# Mutating a minibinder against a Streptomyces CGNR zinc finger

The target, a CGNR zinc finger from Streptomyces: MSEARRRGGAEAWARWAVATGLLTAERVDALLRAETADSTPSDAAIAALIDFRAALWPVLDALVDDHEPPAGEWEALRRNMVLAREAAVLPPAFPLRWQPGTDHLDDLRHALALRTEDLLSGDGLGRVRRCEGPGCGWFFLDRSRSGTRRWCSSQDCDNRDRARRHYSRARQRG

The starting 64-residue minibinder: MEVYETDDYIKFEFGDGSSVIVMKDSNTVILISPEGKTFKIDFENPEEKRDAIFLAWVRAKDDR

Structure prediction before any mutation:
Amino acid sequence: MSEARRRGGAEAWARWAVATGLLTAERVDALLRAETADSTPSDAAIAALIDFRAALWPVLDALVDDHEPPAGEWEALRRNMVLAREAAVLPPAFPLRWQPGTDHLDDLRHALALRTEDLLSGDGLGRVRRCEGPGCGWFFLDRSRSGTRRWCSSQDCDNRDRARRHYSRARQRG
Amino acid sequence: MEVYETDDYIKFEFGDGSSVIVMKDSNTVILISPEGKTFKIDFENPEEKRDAIFLAWVRAKDDR
């Protein structure tokens, strides 16, 4: 088995896409093959992906605080969702499911936009929370039956020393 | 963003110094803030785990 130490660029984002379930491993492999076969400026595709995240963060922040999303970021989100739908494949089957392409690194951003639209259109929308633990502030989706979780976990806010120091020491020894 | 992977976990390191460690054989995720503060989360199901990895990325500010 190959050691899985990874670098940045398209391969890092591809790994992330699999870990988040954004794309299957098979579709990520197709995307990476397309990237190496006819190289396009991957810097531009990654920059656009980061710009999409920059627009998404304030929208989620507004959602959690029950505020209107800022207009510029909302428009950027709308534009990315439209672009993603235009680039997507719609298999002739029911129910309808828009699927991202795998022909270009931009398809990663399109897959992200489709996932974001699903998140923001769902019945569980009110379950997106910001952790209230001291110094935390991470977003999470409360899928619990009660829908009343206010923290990612009380143990998570108390576990800082165990995980932090172990990973730092492992890197130094490596 | 950099990725470091072992048999037991995968670590995503973001440009602002934050990171996410995803355990492979459980629904555990460890979030690490830019200041090094850690948050261990044991999710009930893999769907919540995947959501958490995605939302941690949205929170990270590594492009500025």
């Amino acid at each position: 088995m190959s050691e899985a130490r990874r670098r940045g660029g398209a391969e890092a984002w591809a790994r992330w896409a699999v870990a988040t379930g954004l794309l299957t491993a098979e579709r990520v492999d197709a995307l990476l093959r397309a990237e190496t076969a006819d190289s396009t400026p991957s810097d531009a595709a990654i920059a656009a992906l980061i710009d999409f995240r920059a627009a998404l963060w304030p929208v989620l922040d507004a959602l959690v605080d029950d505020h209107e999303p800022p207009a510029g970021e909302w428009e950027a989100l709308r534009r990315n969702m439209v672009l993603a739908r235009e680039a997507a494949v719609l298999p002739p089957a029911f129910p309808l499911r828009w699927q991202p392409g795998t022909d270009h690194l931009d398809d990663l951003r399109h897959a992200l936009a489709l996932r974001t639209e699903d998140l923001l259109s769902g019945d569980g929308l009110g379950r997106v929370r910001r952790c209230e633990g001291p110094g935390c502030g991470w977003f999470f989706l409360d899928r619990s039956r009660s829908g009343t979780r206010r923290w990612c976990s009380s143990q998570d806010c108390d576990n800082r020393d165990r995980a932090r120091r172990h990973y730092s020491r492992a890197r130094q020894r490596g | 963003m950099e990725v470091y992977e072992t048999d037991d976990y995968i670590k995503f390191e973001f440009g602002d110094g934050s990171s996410v460690i995803v355990m492979k054989d459980s629904n555990t995720v460890i979030l690490i803030s830019p200041e090094g503060k850690t948050f261990k989360i044991d999710f009930e199901n893999p769907e919540e785990k995947r959501d958490a990895i995605f939302l941690a990325w949205v929170r990270a500010k590594d492009d500025r």

The site combines a helical face, around target Trp16, Arg53 and Trp57, with strands carrying Trp138 through Leu141. Target arginines, including Arg15 and Arg143, line the edges. The binder lays its single helix across both regions, with its strands contributing on either side.

All structures and binding outcomes here are computed, and none has been measured. Each variant is compared with its parent, the best design so far.

## Variant 1

If the binder undergoes Val3Gln, Phe39His, Arg50Leu and Lys61Asp, its complex is predicted to form far less readily. His39 lacks the phenylalanine's contact with target Trp138, and Asp61 leaves target Trp57. Gln3 gains hydrogen bonding to target Arg7, but binder Glu5 loses its salt bridge to target Arg15. The losses are too scattered to blame one mutation.

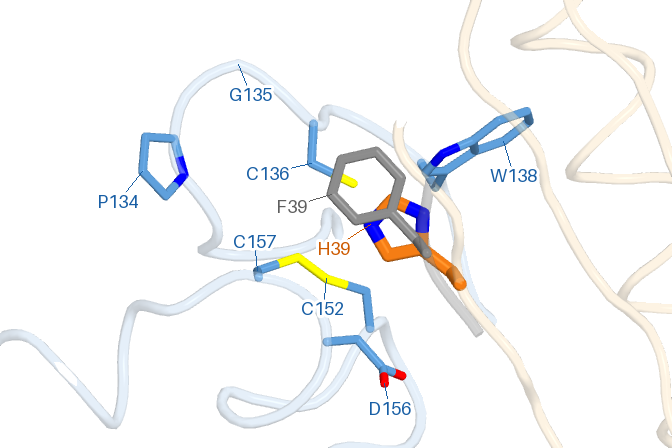
Phe39His near target Cys136, Trp138 and Cys157, with the old side chain gray, the new one orange and target residues blue. The close-ups each come from a single predicted structure, whose polar contacts are dashed; the discussion ignores those that don't recur across predictions.

## Variant 2

Swap in Met1Gln, Glu2Gly, Glu48Lys and Phe54Leu, and the design ends up a much weaker binder in the prediction. It cannot be placed reliably, so we have only the parent's contacts: Met1 and Phe54 both lie against target Trp16, and Glu48 against target Arg143. A lysine beside that arginine may be repelled.

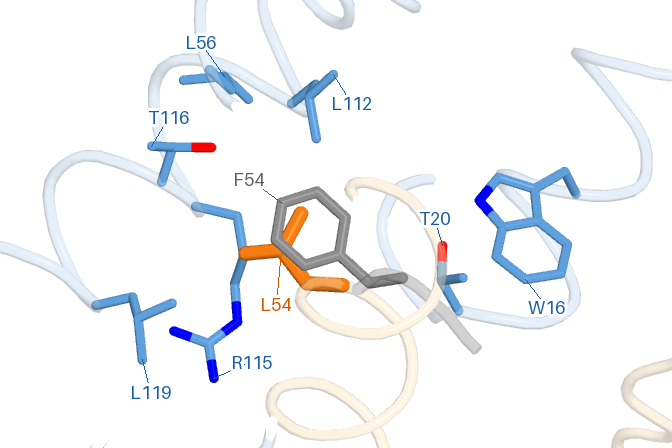
Phe54Leu among target Trp16, Thr20, Leu56 and Leu112.

## Variant 3

What Lys40Arg and Glu47Gln produce is essentially unaltered predicted binding, so the parent stays. Arg40 approaches the like charge of target Arg162, and Gln47 gives up the salt bridge to target Arg143. Either that bridge is dispensable, or new packing against target Trp151 compensates.

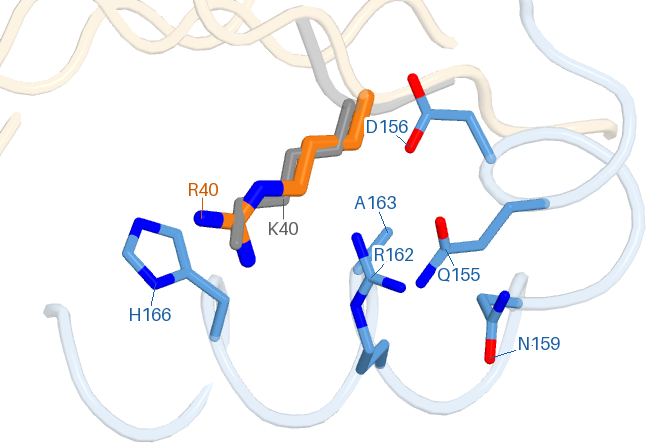
Lys40Arg near target Gln155 and Arg162.

## Variant 4

With Ile21Phe and Lys24Met, the complex is expected to form about as readily, and neither is kept. Phe21 reaches target Tyr167, while Met24 removes a positive charge near target Arg15. Both look helpful, so the contacts leave the lack of gain unexplained.

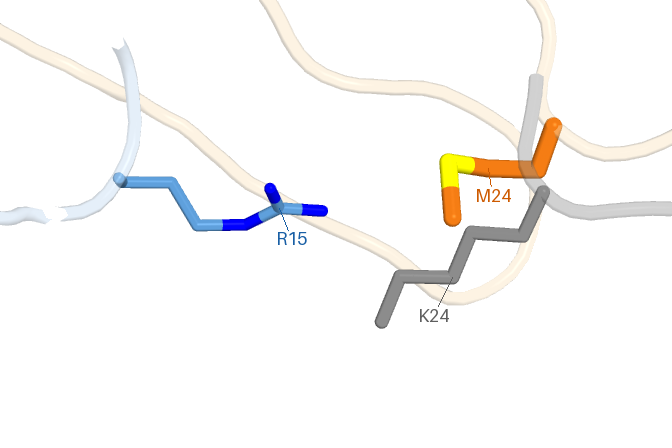
Lys24Met beside target Arg15.

## Variant 5

Introduce Ile41Met, Glu47Leu, Arg50Phe and Val58Leu, and the modelled binder comes out weaker. Leu47 loses the bridge to target Arg143, though variant 3 tolerates that. Met41 and Phe50 extend their contacts, and Leu58 still meets target Leu56 and Trp57. The new shapes may fit less well, but no culprit stands out.

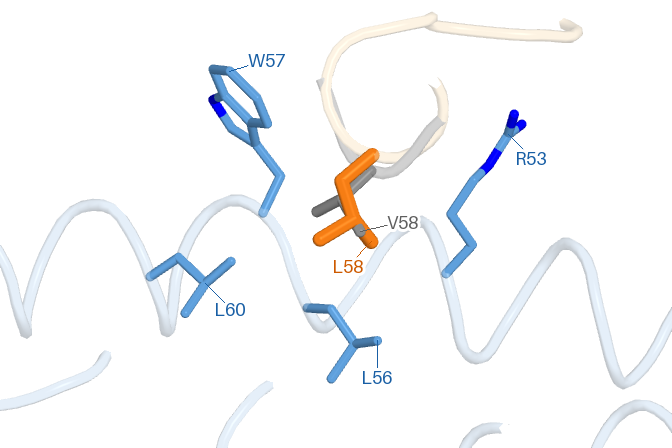
Val58Leu against target Leu56, Trp57 and Leu60.

## Variant 6

Phe39Arg and Trp57Gln produce tighter predicted binding, and this becomes the parent. Arg39, on the binder's fifth strand, trades target Cys136 and Trp138 for Phe140 and Cys152. On the helix, Gln57 gives up much of the tryptophan's packing but keeps target Trp16 and adds a hydrogen bond to target Arg53. A smaller polar residue may suit that spot, although neither mutation is tested alone.

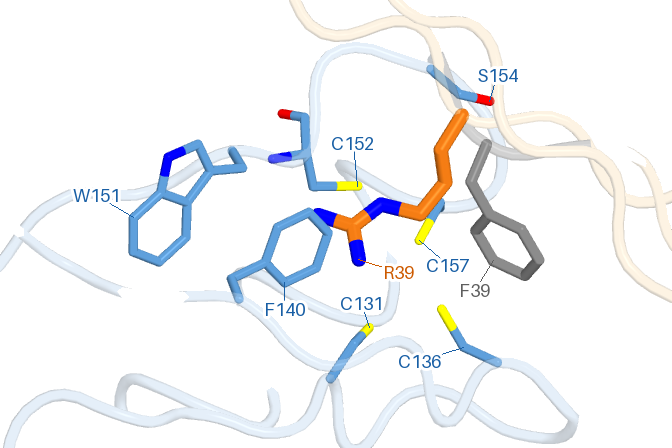
Phe39Arg near target Phe140, Cys152 and Cys157.

## Variant 7

If the new parent takes Glu5Asp and Lys37Leu, the complex is predicted to form less readily. The shorter Asp5 keeps the salt bridge to target Arg15 but loses the one to Arg7. Leu37 removes a like charge near target Arg160, yet forfeits a hydrogen bond to the backbone of target Pro134. The lost polar contacts plausibly outweigh that relief.

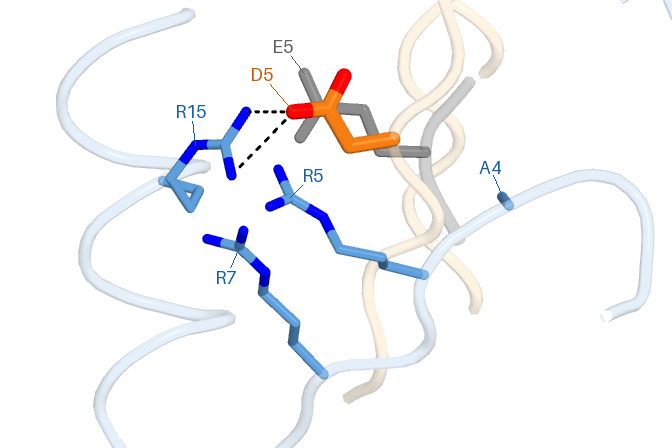
Glu5Asp near target Arg5, Arg7 and Arg15.

## Variant 8

Swap in Ile41Leu, Asp51Tyr, Lys61Arg and Asp63Glu, and the expected result is a weaker binder. Tyr51 still touches target Leu141 but cannot replace the aspartate's salt bridge to target Arg143. Leu41 leaves target Phe140, and Arg61 leaves target Trp57. Any of these could contribute.

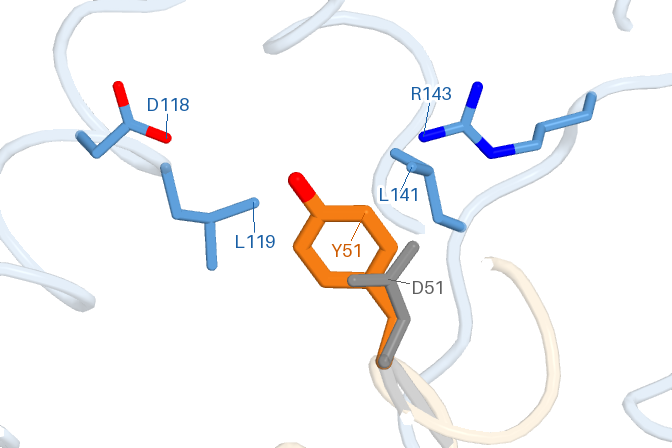
Asp51Tyr beside target Leu141 and Arg143.

## Variant 9

What Asp8Phe and Leu55Gln produce is weaker computed binding. Binder position 8 has no lasting target contact either way, which points toward position 55. Gln55 stays against target Phe139, Phe140 and Leu141 and even hydrogen-bonds to the backbone there. Those bonds probably fail to repay the cost of stripping water from an amide in a hydrophobic patch.

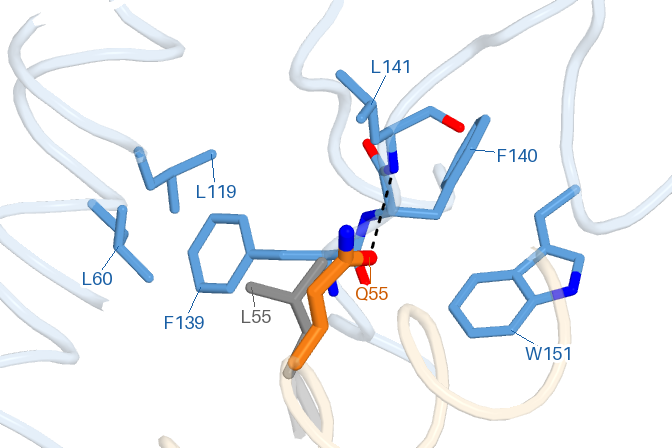
Leu55Gln against target Phe139, Phe140 and Leu141.

## Variant 10

With Leu31Arg, Glu47Arg, Glu48Asn and Arg59Lys, the modelled complex forms less readily. Arg47 brings positive charge up to target Arg143, Asn48 loses the bridge to target Arg149, and Arg31 loses contact with target Phe140. Lys59 no longer hydrogen-bonds to the backbone of target Gly135 and Cys136, perhaps because that takes arginine's broad guanidinium group.

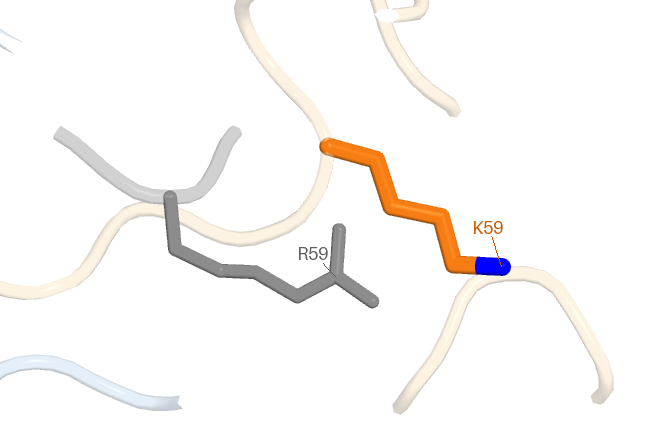
Arg59Lys with the old binder laid onto the new pose, and no target residue near enough to draw.

## Variant 11

Put in Asp7Leu and Phe54Leu, and the design is predicted to bind much like the parent, which stays. Leu7 only grazes target Ser2. Leu54 retains the phenylalanine's neighbors, target Trp16, Thr20, Leu22, Leu112 and Arg115, so a ring seems unnecessary here. That casts suspicion on the other mutations in variant 2, though its parent differs.

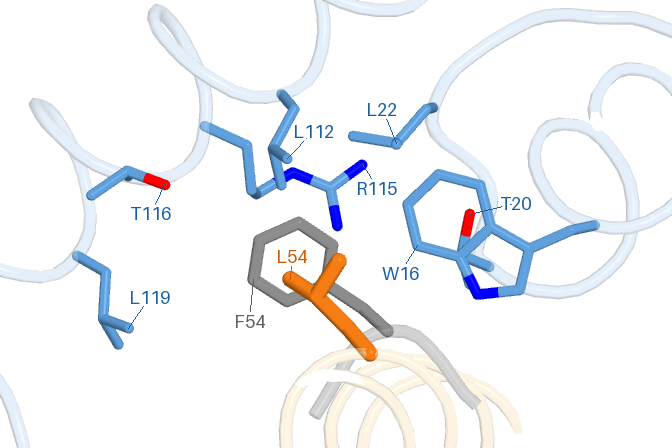
Phe54Leu among target Trp16, Leu22, Leu112 and Arg115.

## Variant 12

Val3Ile, Phe12Tyr, Thr38Gln and Glu48Ile produce far weaker predicted binding. Ile3 preserves the backbone pairing with target Arg7, but binder Tyr12 and Ile10 both lose contact with target Arg15. Ile48 cannot form the salt bridge to target Arg149. The damage may therefore come from both ends of the site.

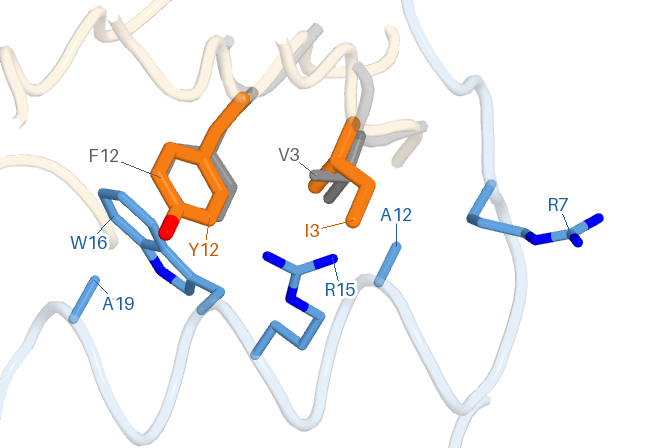
Val3Ile and Phe12Tyr near target Arg7, Arg15 and Trp16.

## Variant 13

If the binder undergoes Val3Ala, Tyr4Glu, Val22Ala and Thr38Glu, its complex is expected to form more readily, and all four are carried forward. Glu4, on the first strand, makes a salt bridge with target Arg6, where tyrosine only packed, and binder Glu13 joins it. Ala3 keeps the backbone pairing with target Arg7, while Ala22 and Glu38 make no persistent contact. Charge complementarity is the likeliest explanation, though it is not isolated.

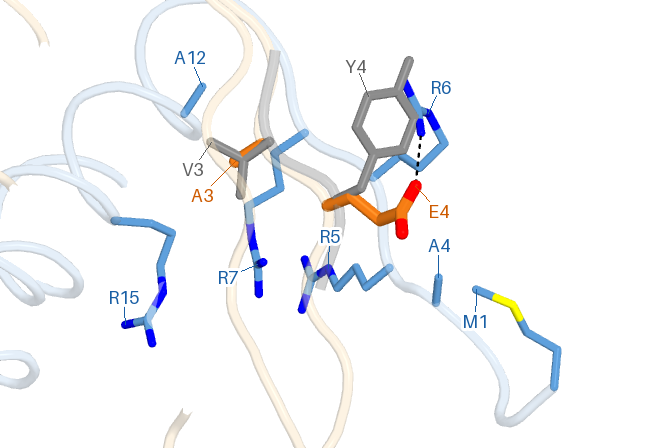
Val3Ala and Tyr4Glu alongside target Ala4, Arg6, Arg7 and Ala12.

## Variant 14

Swap in Ala3Val, Ile41Phe, Glu48Asp and Asp51Thr, and the computed result is a weaker binder. Val3 makes the same contacts as alanine. Phe41 leaves target Phe140 and Trp151 for Cys152. Thr51 loses the bridge to target Arg143, and Asp48 switches to that arginine from target Arg149. As in variant 8, positions 41 and 51 change together, so their effects remain entangled.

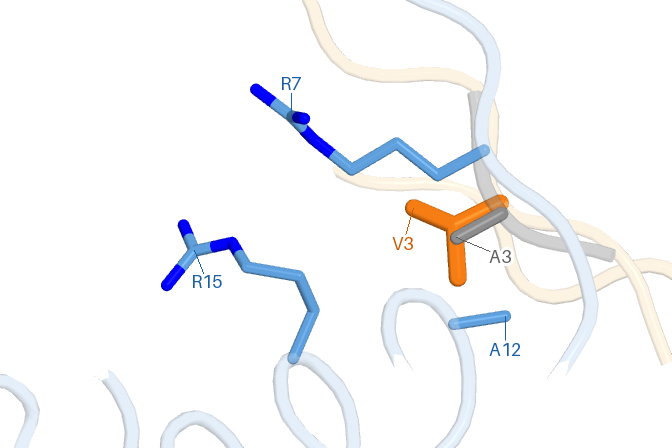
Ala3Val near target Arg7, Ala12 and Arg15.

## Variant 15

What Ser33Asp and Phe43Leu produce is about the same predicted binding, and the parent is retained. Asp33 merely brushes target Trp138, as serine does. Leu43 keeps the binder loop against target Trp151, suggesting that either hydrophobic side chain serves.

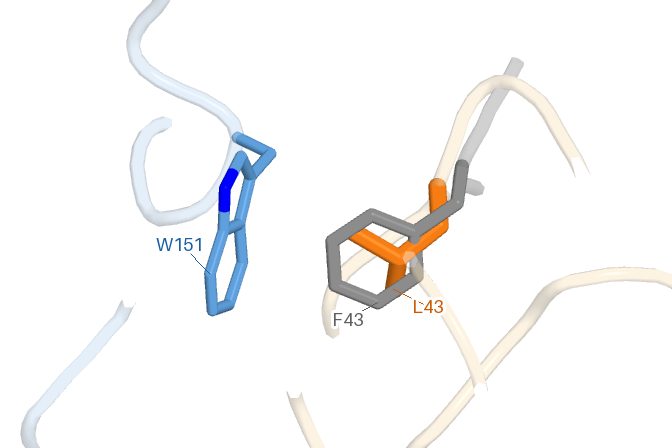
Phe43Leu against target Trp151.

## Variant 16

With Phe12Ile, Arg39Thr, Glu44Met and Phe54Gln, the complex is predicted to form far less readily. Gln54 hydrogen-bonds to target Arg115 but abandons target Trp16, Thr20, Leu22 and Leu112, which leucine retains in variant 11. That pocket probably needs a nonpolar occupant. However, Ile12 also loses target Arg15 and Ala19, and Met44 loses the bridge to target Arg149. Binder position 39 makes only marginal contact either way.

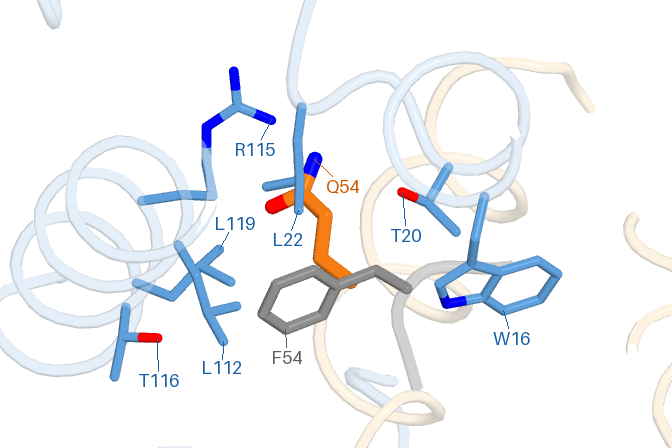
Phe54Gln among target Trp16, Thr20, Leu112 and Arg115.

## The best design and what the target wants

Variant 13 has the best predicted binding, with a confidently modelled interface. It differs from the start by Val3Ala, Tyr4Glu, Val22Ala, Thr38Glu, Phe39Arg and Trp57Gln.

Its sequence: MEAEETDDYIKFEFGDGSSVIAMKDSNTVILISPEGKERKIDFENPEEKRDAIFLAQVRAKDDR

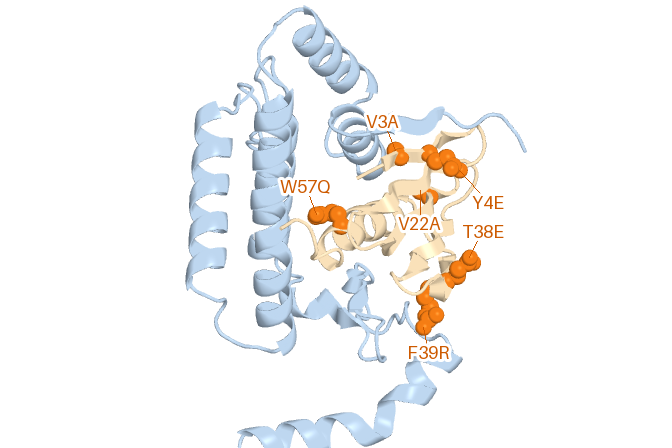
The final complex, with the target pale blue, the binder pale orange and side chains that differ from the start as orange spheres.

Since every variant combines mutations, individual preferences are inferences. The predictions favor a hydrophobic center on the binder: phenylalanine or leucine at 54, Leu55 against target Phe139 through Leu141, Phe12 beside target Trp16, and Leu31 and Ile41 on target Phe140. Near the helix's end, they favor hydrogen bonding from Arg59 to the target backbone, and from Gln57, introduced together with Arg39, to target Arg53.

Around that center, they favor binder acids facing target arginines: Glu4 with Arg6, Glu5 with Arg7 and Arg15, Glu44 and Glu48 with Arg149, and Asp51 with Arg143. The changes to avoid, judging by the variants predicted to bind more weakly, are glutamine at binder position 54 or 55, shortening Glu5, and replacing Phe12, Ile41, Glu48 or Asp51.